# Varying a minibinder against ATP synthase subunit delta

The target was ATP synthase subunit delta from Solidesulfovibrio magneticus: MTGNIVARRYAKALFALAKKAGKKAPAEYGKDLEAFASVLEGSPDLLKVFANPIISADVKKSVLSGVAGKIGLKPMVINFLSLLADKDRLPCVLEVSALYRTLLDEAEGVMRGQLVTAFALADARQDQIKVKLEKQSGKKLVLSFAVDPSIIGGVVLKVGDKVLDASLRAQLEILKEQIKRGE

The starting binder was: PRKLSPEELIEYKEEKKEFEYLLDKIKKGEKITDPEKLLMMIFIFGYQNVYPDEIEEYIKELKEHQ

A model of the two together, with the target as the first chain:
Amino acid sequence: MTGNIVARRYAKALFALAKKAGKKAPAEYGKDLEAFASVLEGSPDLLKVFANPIISADVKKSVLSGVAGKIGLKPMVINFLSLLADKDRLPCVLEVSALYRTLLDEAEGVMRGQLVTAFALADARQDQIKVKLEKQSGKKLVLSFAVDPSIIGGVVLKVGDKVLDASLRAQLEILKEQIKRGE
Amino acid sequence: PRKLSPEELIEYKEEKKEFEYLLDKIKKGEKITDPEKLLMMIFIFGYQNVYPDEIEEYIKELKEHQ
Repeated sequence: MTGNIVARRYAKALFALAKKAGKKAPAEYGKDLEAFASVLEGSPDLLKVFANPIISADVKKSVLSGVAGKIGLKPMVINFLSLLADKDRLPCVLEVSALYRTLLDEAEGVMRGQLVTAFALADARQDQIKVKLEKQSGKKLVLSFAVDPSIIGGVVLKVGDKVLDASLRAQLEILKEQIKRGE
Repeated sequence: PRKLSPEELIEYKEEKKEFEYLLDKIKKGEKITDPEKLLMMIFIFGYQNVYPDEIEEYIKELKEHQ
């Protein structure tokens, strides 16, 4: 079974239960997933432990319990991670966390992306672009900015798998023209 | 609806057995735990695009018993 299909199942299930648990629970569970995923990304040895089928689910749950207590995970998230441990799928939490964020962003009207330019933009210019794009799209934007001198056209907006709406596309075309002219 | 691979079909049969056991507990008025609720939701989201009529009937049964 591909990890993406399985991870999507788990993310949707947790998100559905979060919505039933309370107004703030979807965001809180997402924060907990990200905190746990960050621990795994920062500790390849821990990730190897969770992926090792020789290590029992009970041992994995004991390790999980220690991490969960240290970073303060909500009980439902601990239950969710314990289920992943029982299925030897705890490493899937990295992808589950990313997919859960997509669900949360959609529910909150957030557009998340990266604006890549051929040359660095001053902080003030970055703020102006964010404000203009938010105003035109009517959505809250979470943008990171990166520089890649090799890009053709001077500007790329990477927004995961989402299709850009027409107003955002229009603002990006204006930005591209300004960059091409050195403005 | 998508079709399951042979490996997926094995997992589906195991998960369906677990799901039906928990559904029967609910029908009898027995409590299920939060991990068990999560297991049931994982099954529903895993197979609603594979067996939509079956999943819709399960959802109806759940609503009838809470």

All structures and effects on binding here are a prediction model's presumably reasonable guesses, and none was measured.

## The second helix and the target's hydrophobic surface

Round 1 tried L39F+M41A in the binder's second helix, where Leu39 rested on target Leu83 and Met41 on target Leu17. In predicted binding, the result was a gain, and this variant became the incumbent. Phe39 touched target Lys87 as well as Leu83, while Ala41 made no stable contact. The ring's longer reach may have helped, though this round could not separate the mutations.

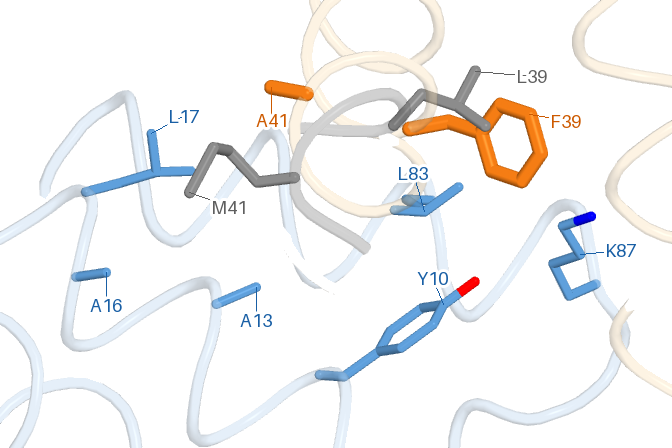
L39F+M41A, with old side chains in gray, new ones in orange, and target residues including Leu17, Leu83 and Lys87 in blue. Throughout, dashed lines are the polar contacts of just the one model drawn; only those that persist from model to model count as bonds in the text.

Round 2 tried E8R+L38Y+F45Y. Binder Glu8 had touched target Ile5; Leu38, target Met76, Asn79 and Phe80; and Phe45, target Lys12, Ala13 and Ala16. In summary, it was a large predicted setback. The binder could not be placed reliably, perhaps because the tyrosines brought extra bulk and hydroxyls to largely nonpolar contacts.

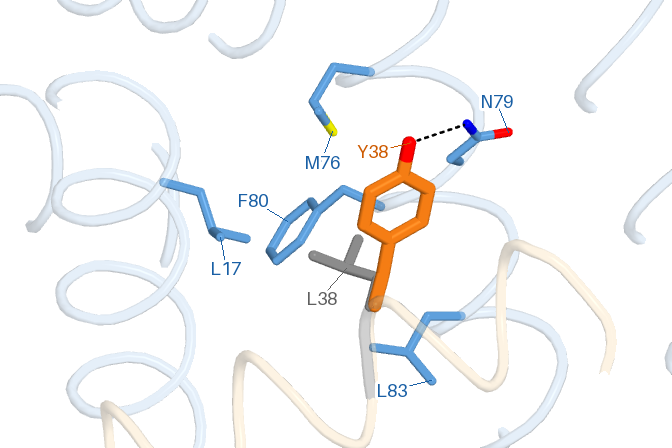
L38Y near target Met76, Asn79 and Phe80.

## The first helix and the target's arginines

Round 3 made E15D+F45L. Binder Glu15 had formed a salt bridge with target Arg9 and a hydrogen bond with Tyr10, while Phe45 covered the patch around target Ala13. My read was a probable large loss in predicted affinity. No trustworthy arrangement emerged; both smaller side chains may have fallen short of their partners.

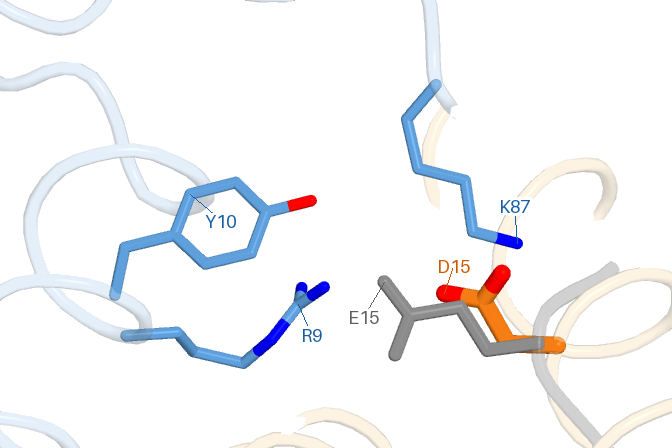
E15D beside target Arg9, Tyr10 and Lys87.

Round 4 combined E11D+E15Q+Y47W. All three original residues had contacted target Arg9, with Glu11 also reaching target Val6 and Arg89, and Glu15 target Tyr10. Predicted affinity went sharply down. The new contacts were uncertain, but shortening one acid and neutralizing another plausibly weakened the pairing with the target's arginines.

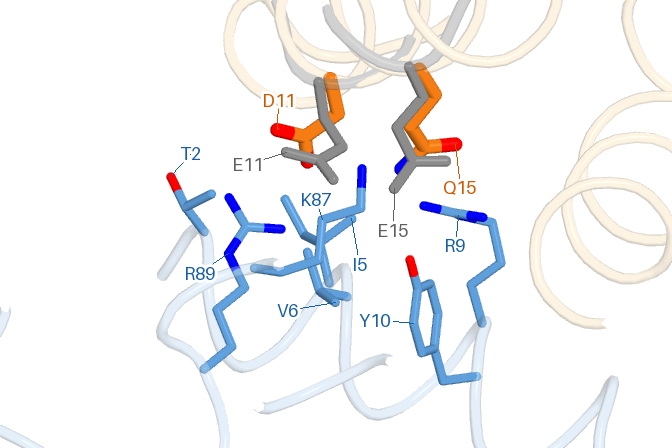
E11D+E15Q laid onto the earlier design's pose, near target Arg9, Tyr10 and Arg89.

## Along the second helix

Round 5 tried D34H+P35H+G46W. Binder Pro35 had rested against target Asn79, Ser82 and Leu83, while Asp34 grazed target Asn79 and Gly46 target Arg9. For modelled binding, the result was a loss relative to the incumbent. Without a dependable structure, the contacts offered no explanation.

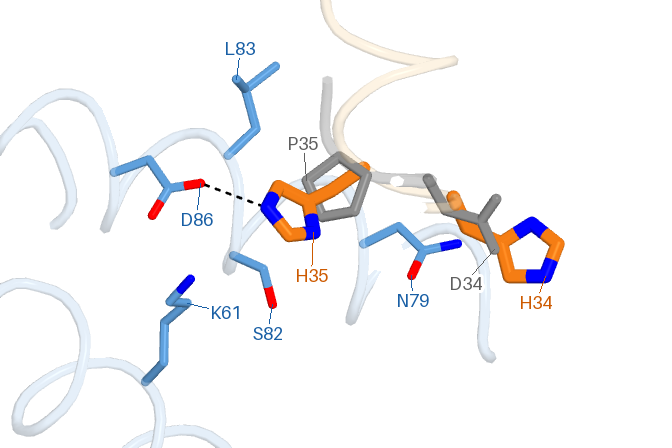
D34H+P35H near target Asn79, Ser82 and Leu83.

Round 6 tried P35Q+F39I+I42A. Binder Pro35 had met target Asn79, Ser82 and Leu83; Phe39, target Leu83 and Lys87; and Ile42, target Tyr10, Ala13 and Phe80. The prediction amounted to a large improvement, and all three mutations were carried forward.

Gln35 only brushed the target, and Ile39 kept just target Leu83. Ala42 sat against target Tyr10 and made a backbone hydrogen bond to Arg9, while binder Leu38 gained target Leu14. A smaller residue at 42 may have let the helix settle closer, although no variant isolated that change.

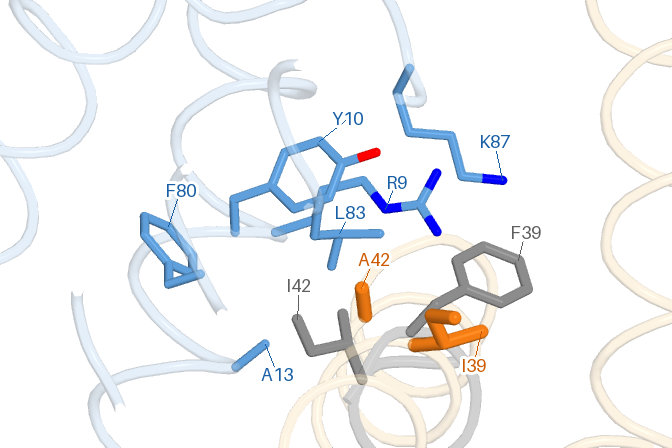
F39I+I42A with target Arg9, Tyr10, Leu83 and Lys87.

Round 7 made L38Y+I39L+A42T. Binder Leu38 had been nestled among target Leu14, Leu17, Met76, Asn79 and Phe80, with Ile39 on target Leu83 and Ala42 against target Arg9 and Tyr10. I read the prediction as a probable steep drop in affinity. The complex was poorly defined. Tyrosine may have overfilled the pocket, or branched threonine may have held the helix away.

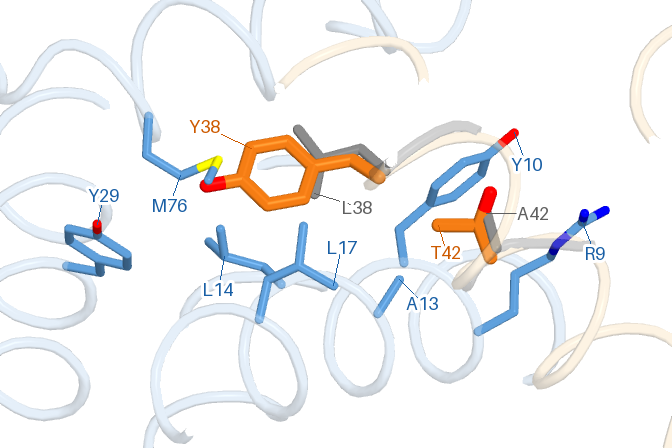
L38Y+A42T laid onto the earlier design's pose, near target Tyr10, Leu14 and Leu17.

Round 8 tried L38H+F45V+Q66E. Binder Leu38 had filled that same pocket, Phe45 had spanned target Arg9, Lys12, Ala13 and Ala16, and Gln66, at the chain's end, had no lasting contact. Computed affinity went far down, with no reliable placement. Polar histidine probably suited the greasy pocket poorly, and valine offered much less surface than phenylalanine.

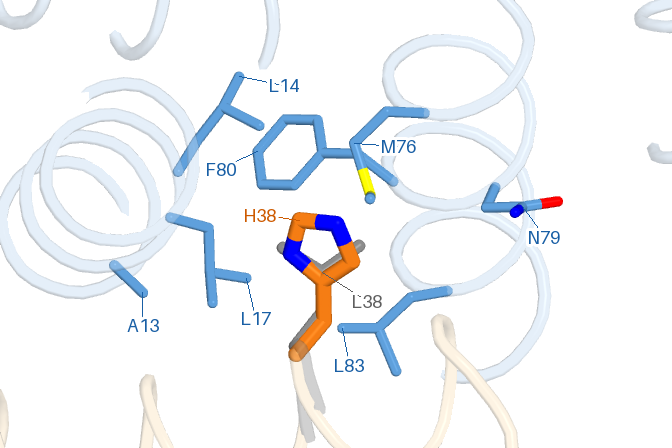
L38H among target Leu14, Leu17, Met76 and Phe80.

Round 9 combined E15V+Q35Y+G46K. Binder Glu15 had paired with target Arg9, which Gly46 skimmed, and Gln35 had lightly touched target Asn79, Ser82, Leu83 and Asp86. Predicted binding showed a large loss against the incumbent. The geometry was unresolved, but removing an acid and adding a positive charge near target Arg9 could have turned attraction into repulsion.

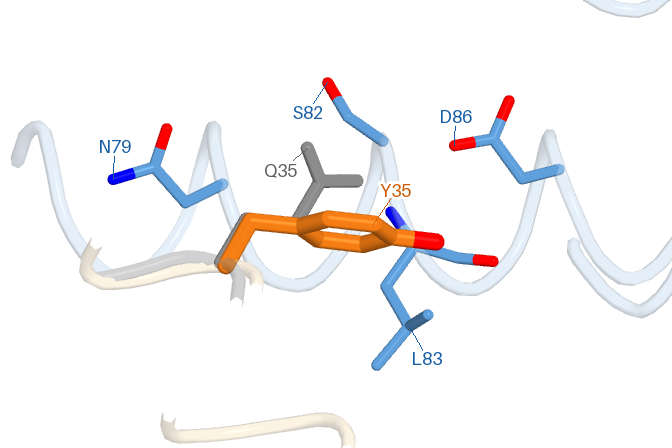
Q35Y laid onto the earlier design's pose, beside target Asn79, Ser82, Leu83 and Asp86.

## Around target Ala13 and Phe80

Round 10 made F45L alone, replacing the binder ring that lay across target Arg9, Lys12, Ala13 and Ala16. In short, it was a major predicted setback. Leu45 retained only target Lys12 and Ala13. Alanines leave a shallow surface on a helix, which a broad, flat ring apparently covered better than leucine did.

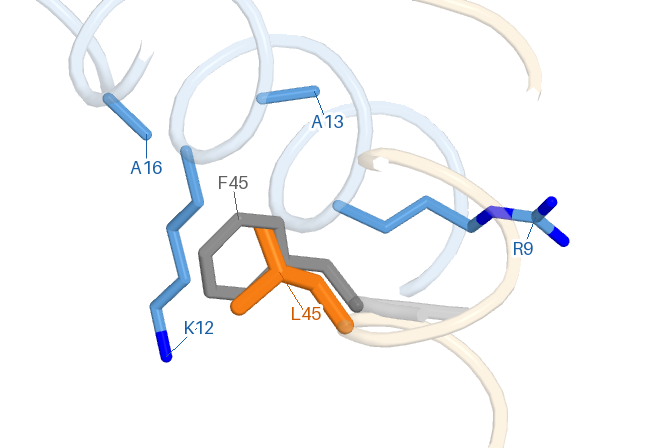
F45L against target Arg9, Lys12, Ala13 and Ala16.

Round 11 tried L38I+F45Y+G46D. Binder Leu38 had occupied the pocket by target Phe80, Phe45 had covered the alanine patch, and Gly46 had grazed target Arg9. My reading was that modelled affinity probably fell a long way.

Ile38 stayed by target Phe80 and Asp46 gained a salt bridge to target Arg9, but Tyr45 touched only target Lys12, and binder Ala42 lost its contacts. The new charge pair apparently could not make up for the disturbed packing.

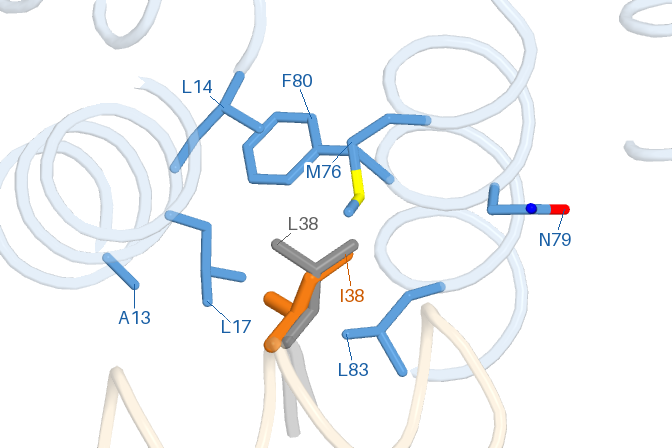
L38I near target Leu17, Met76, Phe80 and Leu83.

Round 12 made E15D+F43Q+F45L. Binder Glu15 had bridged to target Arg9, Phe43 had brushed it, and Phe45 had covered the adjoining alanines. Expected affinity was down heavily, and no convincing complex formed. F45L had been costly alone and may have sufficed, leaving the other mutations' effects unknown.

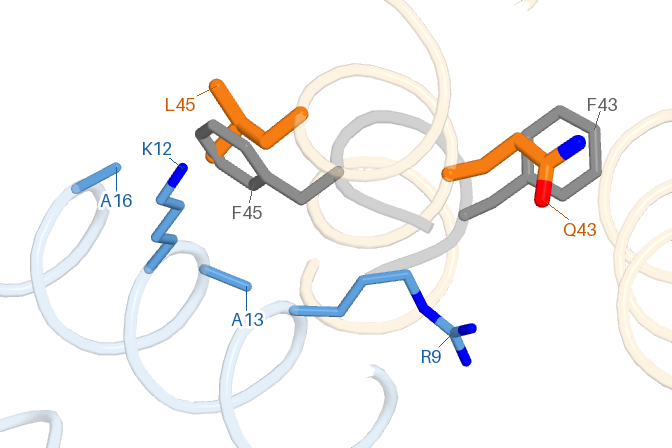
F43Q+F45L near target Arg9, Lys12, Ala13 and Ala16.

Round 13 tried Q35M+F43L+F45I. Binder Gln35 had sat loosely near target Ser82 and Phe43 near target Arg9, with Phe45 on the alanine patch. The result for computed binding was a large loss. Met35 leaned on target Asn79 and Phe80, Leu43 had no consistent partner, and Ile45 reached only target Lys12 and Ala13. That shrunken footprint matched F45L, again suggesting that the ring mattered.

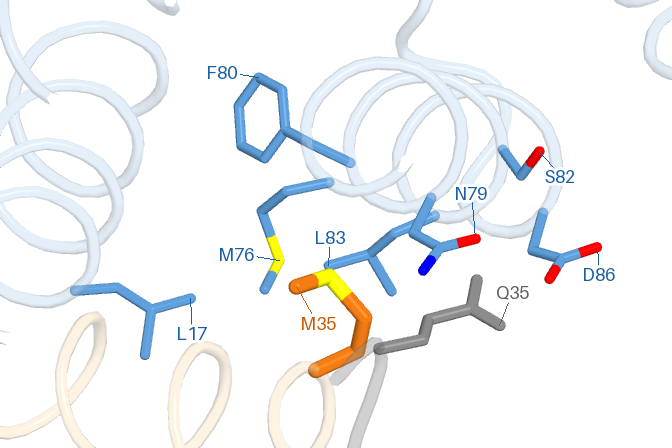
Q35M beside target Asn79, Phe80 and Ser82.

Round 14 isolated L38I, where the binder's leucine had contacted target Leu14, Leu17, Met76, Asn79 and Phe80. Overall, it was predicted to be neutral, and the incumbent stayed. Ile38 met target Leu17, Phe80 and Leu83, while binder Asp34 and Gln35 gained hydrogen bonds to target Asn79. The pocket seemed to tolerate another nonpolar side chain of equal size, pointing to the other mutations in round 11.

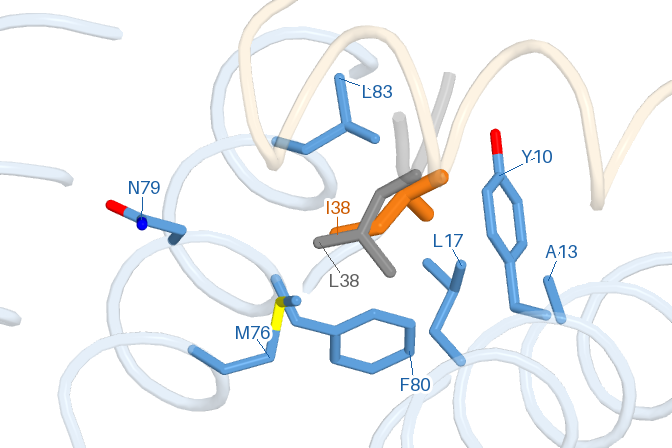
L38I with target Leu17, Phe80 and Leu83.

## Near target Lys87 and Arg89

Round 15 made I39F, at a binder position touching only target Leu83. My read was a probable gain in predicted affinity, and the mutation was kept. Phe39 added target Lys87, as in round 1, and binder Gln35 settled against target Ser82. The ring likely helped by spanning both the leucine and the lysine's hydrocarbon stem.

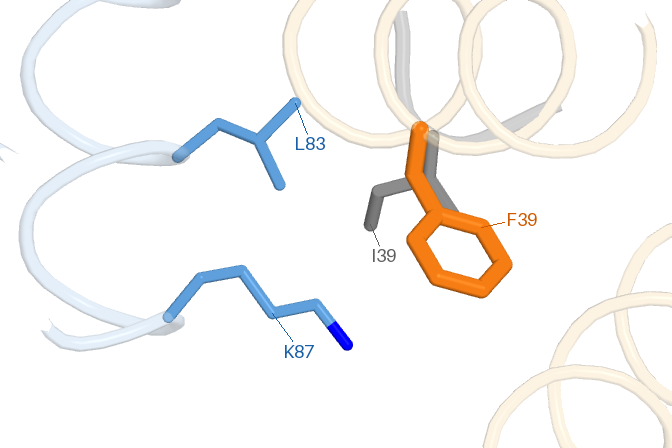
I39F beside target Leu83 and Lys87.

Round 16 tried E11W+K37W. Binder Glu11 had formed a salt bridge with target Arg89, and Lys37 had just reached target Leu17. Predicted affinity went steeply down, and the binder's position was uncertain. The lost charge pair or the tryptophans' bulk could have been responsible.

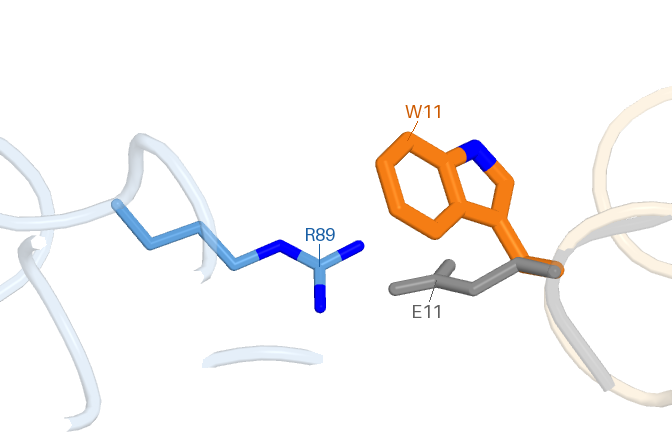
E11W laid onto the earlier design's pose, beside target Arg89.

## The whole interface

The best design came from round 15. It differed from the start by P35Q+L39F+M41A+I42A and was predicted to bind far better: PRKLSPEELIEYKEEKKEFEYLLDKIKKGEKITDQEKLFMAAFIFGYQNVYPDEIEEYIKELKEHQ

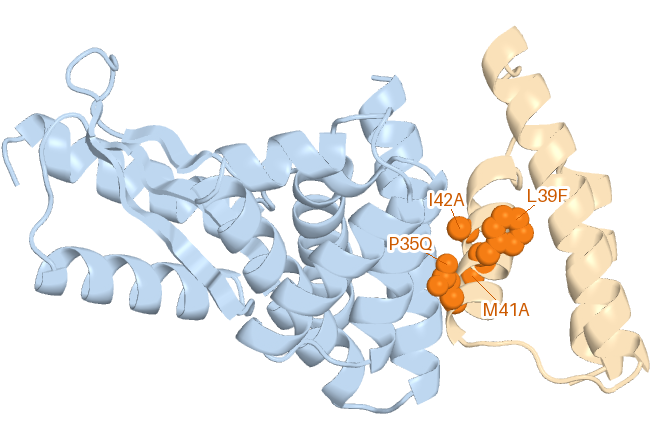
The final complex, with the target in pale blue, the binder in pale orange, and side chains that differ from the start as orange spheres.

The predictions favored a closely fitting, nonpolar face on the binder's second helix. Single mutations supported phenylalanine at 45 over target Ala13 and Ala16, phenylalanine at 39 against target Leu83 and Lys87, and leucine or isoleucine at 38 by target Phe80. Combined mutations suggested, less firmly, a small residue at 42 beside target Tyr10, and glutamates at 11 and 15 to reach target Arg89, Arg9 and Lys87. Binder Gln35 added a modelled hydrogen bond to target Asp86.

The clearest thing to avoid was replacing binder Phe45, since every variant that did so was predicted to bind far worse. The predictions also disfavored designs with tyrosine or histidine at 38, anything larger than glycine at 46, or shortened or missing acids at 11 and 15, though those changes were only tried alongside others.